# Designing a minibinder against a DUF1488 family protein

The target was a DUF1488 family protein from Sphingomonas guangdongensis.

Target sequence: MGENRLTIDPTSVFDNSDERQVEFSGAIDGEPQRFAVRYSVLEALTGTPPNGQAVDAFTVSQHAVTRAALSALVRDTTGDLVVISENDLEQLAASDEGPHAGPQRDGFPKNAADADLSAHPS

Starting binder sequence: SREAVARIRETAELAIGRFKAATSSRARFYLRMSLEGMLEDIDELIEEARRAGDEESILRLLETRGQIEEAIASN

Computed backbone of the complex, before any changes:
Amino acid sequence: MGENRLTIDPTSVFDNSDERQVEFSGAIDGEPQRFAVRYSVLEALTGTPPNGQAVDAFTVSQHAVTRAALSALVRDTTGDLVVISENDLEQLAASDEGPHAGPQRDGFPKNAADADLSAHPS
Amino acid sequence: SREAVARIRETAELAIGRFKAATSSRARFYLRMSLEGMLEDIDELIEEARRAGDEESILRLLETRGQIEEAIASN
């Protein structure tokens, strides 16, 4: 299977500001799983801190969050709550290194907001 | 549904705004990924609207689709 299907339950999306993460439930092949995406991941995905709009940041980033969630699940199969980290973003960027139009310098810096490494044209 | 159409259009507006404002290659990469995913969602909604004969939704979805494509091409 080229990609696993994760279906997010939109009614489960919840900003846990005490833990500085957005929590949600999804189903993978019908099996329920709880996830959390850290604020730092949402900032990396959008370029700005969530600042009280973390659910909006999650919503605009939902496709990337879904792919990162699958990476996190492969890495961490032991918890009731799978926490999506910046490491899962690195795995996502590595897997999306397929064909590119024109010249490109691949790789993400430790903090994408600071880097002028070449953009991914994909 | 009309609610799904309104939701994707609102989400696209937010995502386009953040994409245009992003100053880092990393954020732009991930926001572009999200915009491309929305194009797929929009195409599914267009098919649903076509089957329902909802021409108004088709026109709104095509407008949003074009805005996403323009943002990607221009940034």
């Amino acid at each position: 299977m080229g990609e696993n299907r994760l279906t997010i339950d939109p009614t489960s999306v919840f900003d846990n500001s005490d833990e500085r993460q957005v929590e949600f439930s999804g189903a993978i092949d019908g099996e329920p799983q709880r996830f959390a995406v850290r604020y730092s991941v949402l900032e990396a995905l959008t370029g700005t801190p969530p600042n009280g709009q973390a659910v909006d940041a999650f919503t605009v980033s939902q496709h990337a969050v879904t792919r990162a969630a699958l990476s996190a699940l492969v890495r961490d199969t032991t918890g009731d709550l799978v926490v999506i980290s910046e490491n899962d973003l690195e795995q996502l960027a590595a897997s999306d290194e397929g064909p590119h139009a024109g010249p490109q310098r691949d790789g993400f810096p430790k903090n994408a907001a600071d880097a002028d490494l070449s953009a991914h044209p994909s | 549904s009309r609610e799904a159409v309104a939701r994707i259009r609102e989400t696209a507006e937010l995502a386009i705004g953040r994409f245009k404002a992003a100053t880092s290659s990393r954020a732009r990469f991930y926001l572009r990924m999200s915009l491309e995913g929305m194009l797929e969602d929009i195409d599914e909604l267009i098919e649903e609207a076509r089957r329902a004969g909802d021409e108004e939704s088709i026109l709104r979805l095509l407008e949003t689709r074009g805005q996403i494509e323009e943002a990607i091409a221009s940034n």

Every structure and every change in binding described here was computed rather than measured.

## S25W and A27N

The first design carried two edits in binder helix 2, where S25 had no stable contact with the target and A27 rested against target T46. Predicted affinity decreased sharply from that of the starting design.

No reliable bound arrangement emerged. Bulky tryptophan or polar asparagine may have fitted poorly, but their effects could not be separated. The starting design remained the current lead.

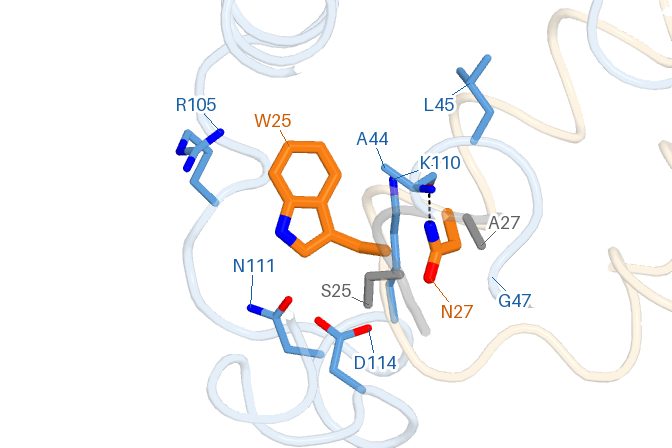
S25W and A27N near target A44, L45 and G47, with old side chains in gray, new ones in orange and target residues in blue. In every panel, a dashed line is a polar contact in that particular model; the discussion ignores those that don't recur across predictions.

## F29Y and Y30V

In binder helix 2, F29 lay against target D96, while Y30 touched target L45, L89 and L92 and hydrogen-bonded to the L89 backbone. Editing both was predicted to diminish binding greatly.

The binder could not be placed with confidence. Valine lacks tyrosine's reach and hydroxyl, so losing the ring from the leucine patch was a plausible cause, although F29Y may have contributed.

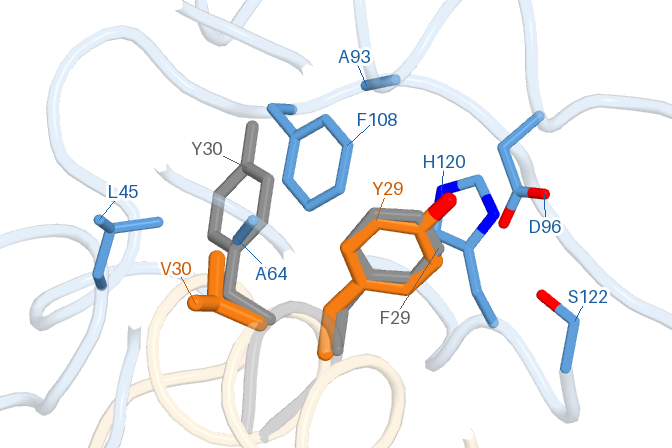
F29Y and Y30V laid onto the earlier design's pose, near target L45, A64, A93 and D96.

## A15I and S24L

A15, in binder helix 1, touched target V60, whereas the binder's loop residue S24 had no regular partner. With both replaced, predicted affinity decreased.

The bound pose became uncertain. Branched isoleucine may have crowded a space suited to alanine, but A15I was never tested alone.

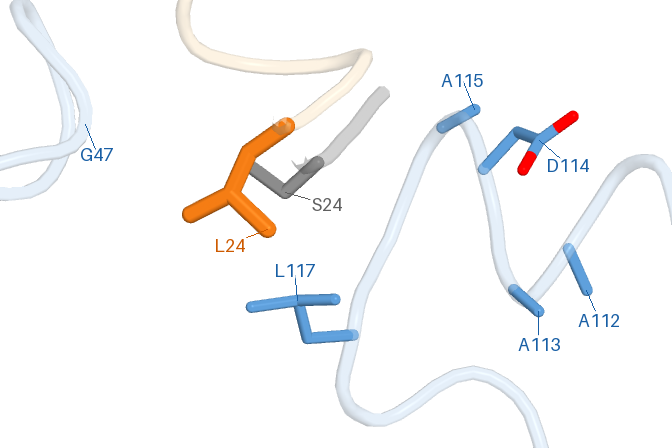
S24L with target G47, A112, A113 and D114.

## F29L and E36D

This design shortened two side chains in binder helix 2: F29, which met target D96, and E36, which made no lasting contact. The pair was predicted to diminish binding.

The binder shifted, L29 only grazed target D96, and D36 stayed unengaged. Binder M33 also lost its contact with target A64. Leucine probably offered less packing surface than the ring, though aspartate, a poorer helix former than glutamate, could have shared the blame.

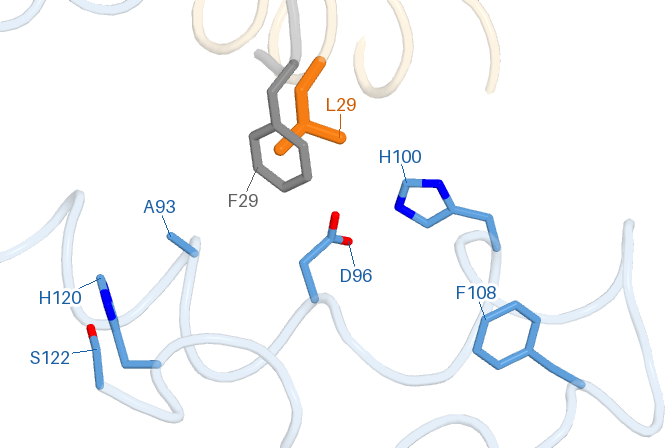
F29L beside target A93, D96 and H100.

## S24V

Valine replaced S24, the binder loop residue with no consistent target contact. Predicted affinity was essentially unchanged, and the edit was not kept.

V24 found no partner either. The pose moved and binder F29 parted from target D96, suggesting that this particular contact was dispensable here.

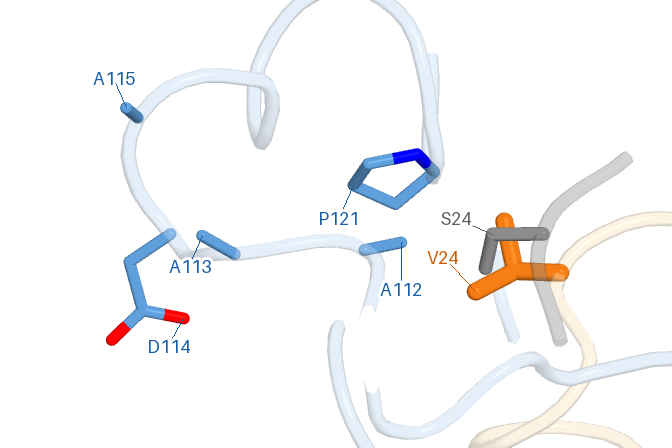
S24V near target A112, A113, D114 and A115.

## S34T

S34, in binder helix 2, hydrogen-bonded to the backbone of target V60. Threonine, which keeps the hydroxyl and adds a methyl group, was predicted to diminish binding severely.

No dependable pose was found. So close to the target's main chain, there may have been too little room for a branch at the beta carbon.

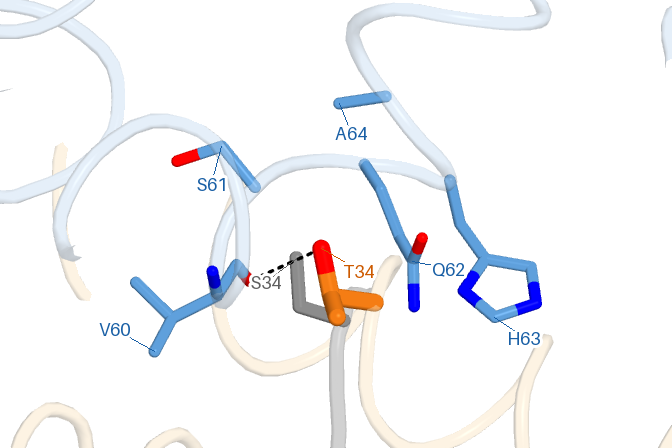
S34T facing the target stretch from V60 to A64.

## S34Y

Tyrosine next replaced the same binder serine, the hydrogen-bond partner of the target V60 backbone. A large decrease in predicted affinity followed.

The complex again had no convincing geometry. Tyrosine holds its hydroxyl at the far end of a rigid ring, which was probably too long to reproduce serine's bond.

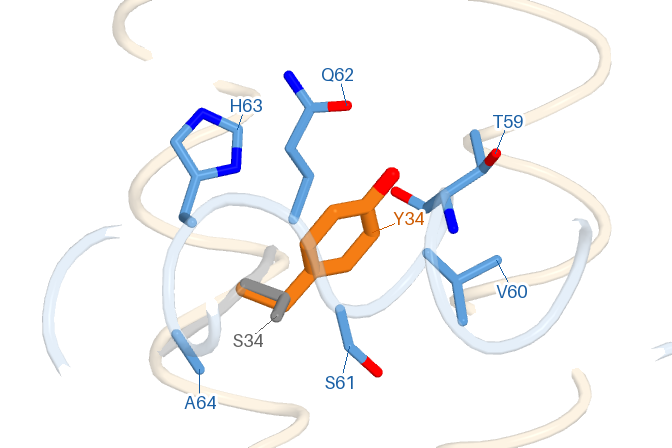
S34Y laid onto the earlier design's pose, beside target T59 through A64.

## M33E and S34E

Glutamates replaced two neighbours in binder helix 2: M33, which leaned on target A64, R67 and L92, and S34, bonded to the target V60 backbone. Together they were predicted to diminish binding.

In a shifted pose, E34 touched target V60, S61 and H63, hydrogen-bonding to the Q62 and H63 backbone and the H63 side chain. However, E33 sat near the negative target D96. Binder F29 lost target D96, and binder Y30 lost both its contact with target L92 and its bond to L89. Repulsion and lost packing likely outweighed the new bonds.

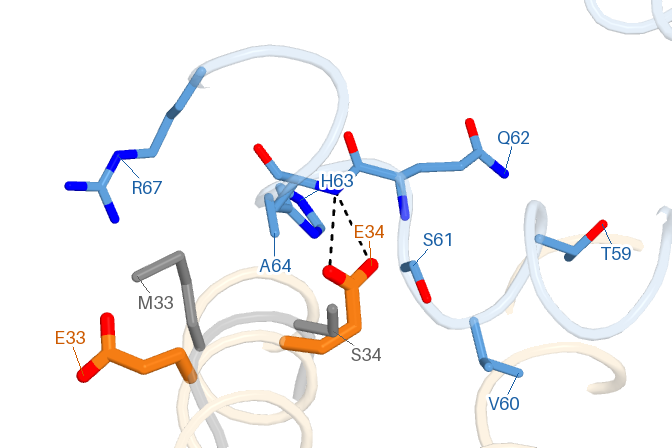
M33E and S34E with target V60, Q62, H63, A64 and R67.

## R26L

R26, in binder helix 2, only brushed target A44 and L89. Changing it to leucine left predicted affinity about level, so the starting design was still the current lead.

The pose shifted, and L26 made no persistent contact. The arginine's glancing contacts had apparently contributed little.

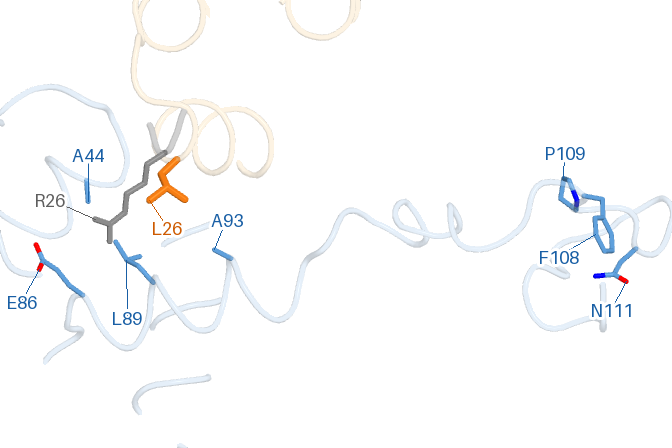
R26L near target A44, E86 and L89.

## S34D and L59E

Aspartate replaced binder S34, which bonded to the target V60 backbone, and glutamate replaced L59, a helix 3 residue with no stable target contact. This design was predicted to boost binding greatly. It became the current lead, and both edits were carried forward.

The binder resettled with D34 against target V60, S61 and H63, hydrogen-bonded to the backbone of Q62, H63 and A64. A carboxylate can accept bonds from successive backbone NH groups, which made D34 the likelier source of the gain. E59 stayed out of the interface, but an indirect contribution could not be excluded.

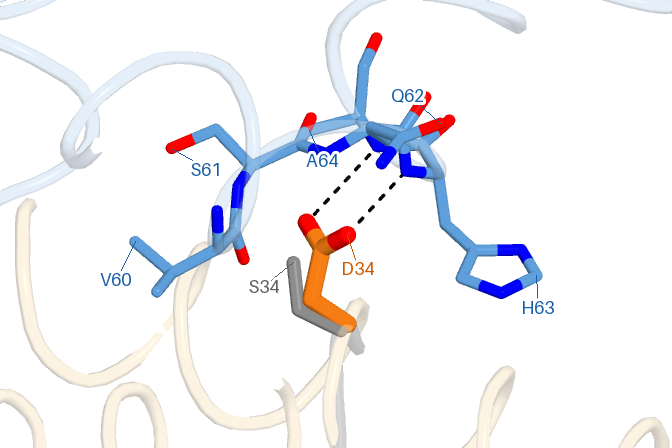
S34D beside target V60, S61, Q62, H63 and A64.

## L31F

In the current lead, L31 of helix 2 lightly touched target L45, T46 and V60. Predicted affinity decreased steeply with phenylalanine in its place.

The binder no longer had a well-defined position. Light contact did not necessarily mean spare room, and the rigid ring may have pushed the surfaces apart.

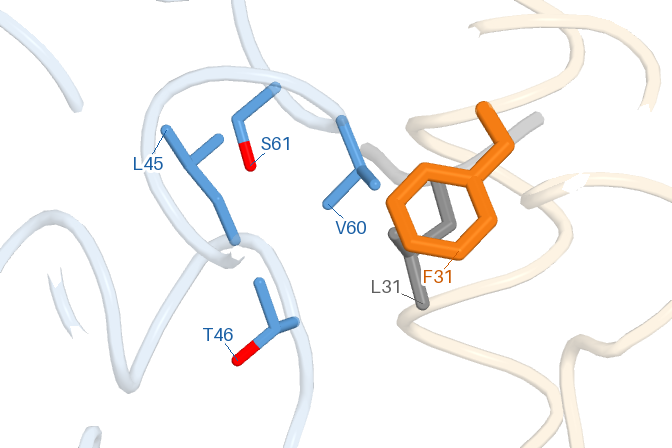
L31F among target L45, T46, V60 and S61.

## D34E

This edit added a methylene group to binder D34, which held the target backbone from Q62 to A64. It was predicted to diminish binding substantially.

E34 still bonded to the backbone of target Q62 and H63 and added a bond to the H63 side chain, but the A64 bond was gone. The pose shifted, bringing binder L14 onto target D56 and binder L31 onto target V60. Those extra contacts did not compensate, suggesting that the placement of the carboxylate mattered more than charge alone.

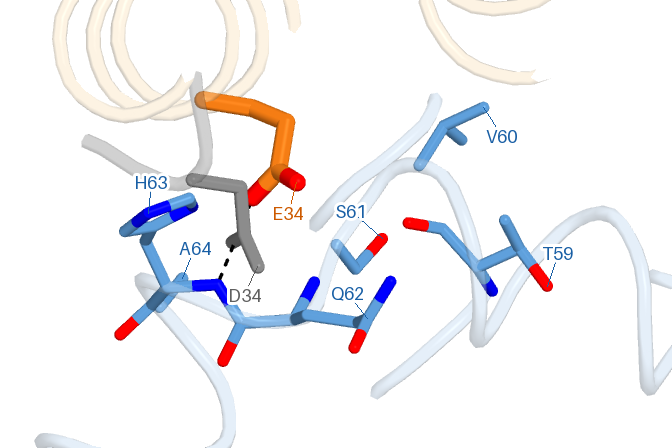
D34E alongside target T59 through A64.

## F29I

Binder F29 now rested on target A93 and D96. Swapping it for isoleucine brought a large decrease in predicted affinity.

The binder moved, and I29 had no sustained contact. Like leucine earlier, isoleucine seemed unable to match the ring's reach, and its beta branch may also have suited the helix less well.

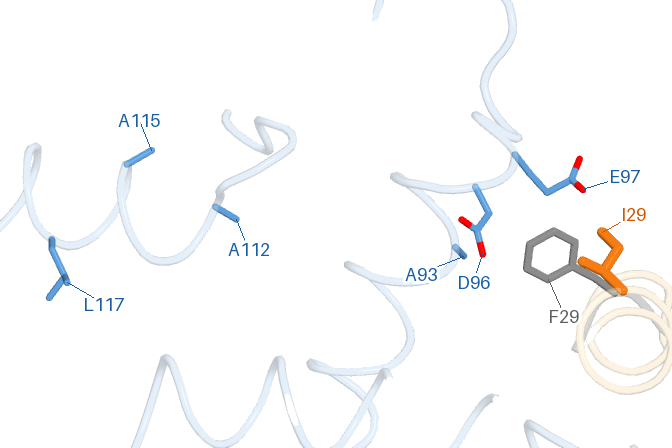
F29I near target A93, D96 and E97.

## D41N

D41, farther along binder helix 2, hydrogen-bonded to target H63. Its neutral counterpart, asparagine, was predicted to diminish binding strongly.

N41 kept that bond, so the contacts did not explain the result. One possibility was that the histidine favored a negatively charged partner.

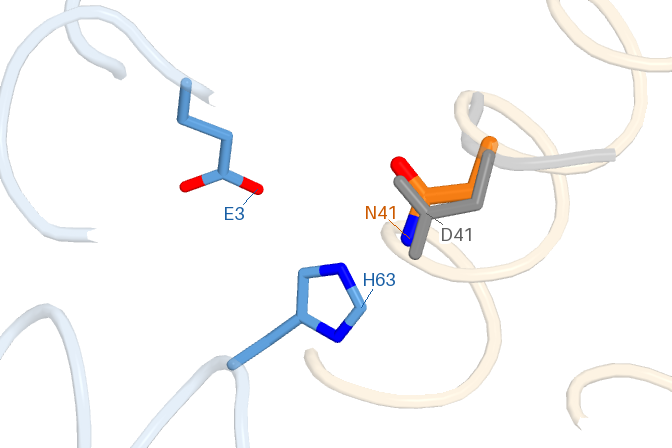
D41N with target H63 and E3.

## E13P

Proline replaced E13, a residue of binder helix 1 with no regular target contact. Predicted affinity increased, and E13P joined S34D and L59E in the current lead.

P13 did not engage the target either, but binder R7 gained a contact with target P10. Proline usually disrupts helices, and here it may have subtly reshaped helix 1, though the cause remained uncertain.

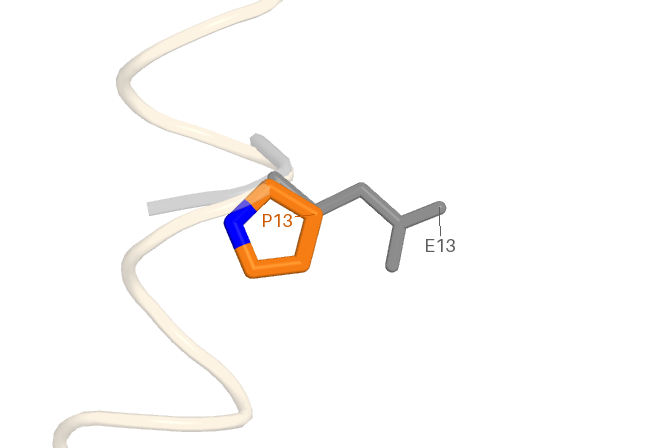
E13P, with no target residue close enough to be drawn.

## L31R

Binder L31, now lying against target T46, was changed to arginine. The edit was predicted to diminish binding drastically.

No trustworthy pose remained. A long, charged side chain is costly to bury, and together with L31F this suggested a site suited to a modest hydrophobic residue.

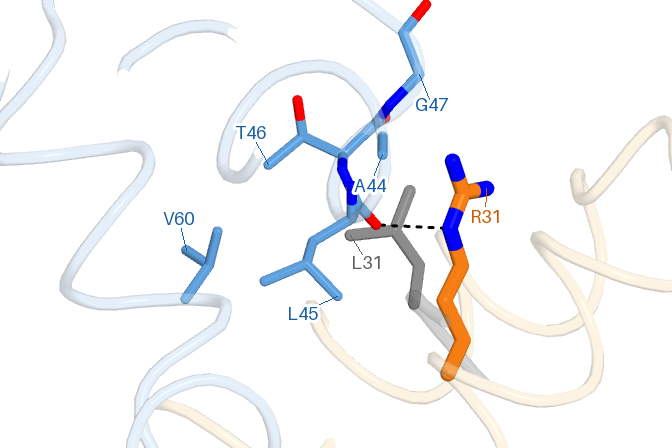
L31R near target L45, T46 and V60.

## R18Y

R18, in binder helix 1, touched target V60. Tyrosine at this position was predicted to boost binding, and the design became the current lead.

Y18 kept the contact with target V60 and also reached T46 and T48, while binder L14 gained contacts with target D56 and V60. The flat ring probably covered the valine and threonine methyl groups better than flexible, charged arginine had.

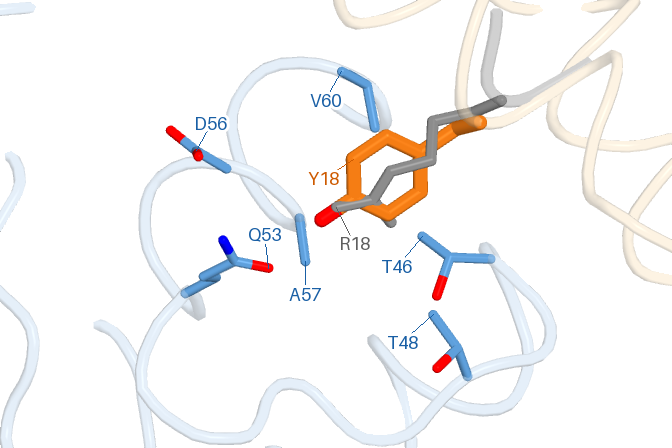
R18Y with target T46, T48, D56 and V60.

## The final design

The best design overall combined E13P, R18Y, S34D and L59E, and its predicted affinity was far above that of the start.

Final binder sequence: SREAVARIRETAPLAIGYFKAATSSRARFYLRMDLEGMLEDIDELIEEARRAGDEESIERLLETRGQIEEAIASN

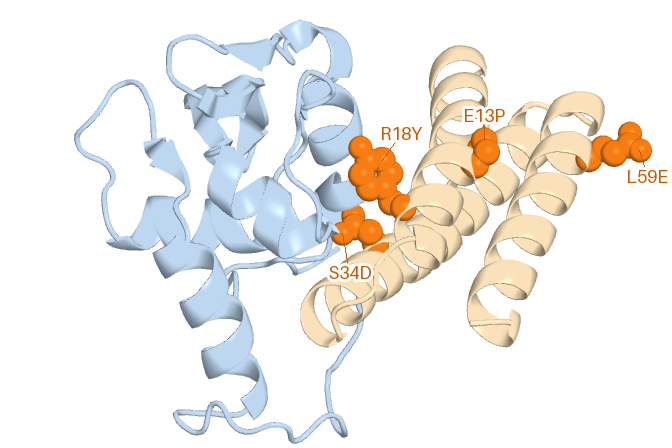
The whole final complex, with the target in pale blue, the binder in pale orange and side chains that differ from the start as orange spheres.

## What this target wanted from a binder

The predictions favored an acidic anchor on binder helix 2. Aspartate at position 34 bonded to the target backbone from Q62 to A64, while binder D41 engaged target H63. Even the conservative edits D34E and D41N were costly, as were threonine and tyrosine at position 34.

Around this anchor, the predictions favored closely fitted, largely nonpolar side chains. On helix 2, binder Y30 covered target L45 and L89, binder A27 and L31 met target T46, and binder M33 lay against target A64 and R67. On helix 1, binder L14, A15 and Y18 gathered around target V60, with tyrosine preferred to arginine at position 18. Binder R7 and T11 extended the interface to target P10 and T59. Phenylalanine at binder position 29 and proline at 13 were also favored, although neither had a stable target contact in the final model.

The predictions argued against a ring or a positive charge at binder position 31 and against isoleucine at 29. Less certainly, because the edits came in pairs, they disfavored enlarging binder A15 or A27, shrinking Y30, or placing an acid at position 33 near target D96.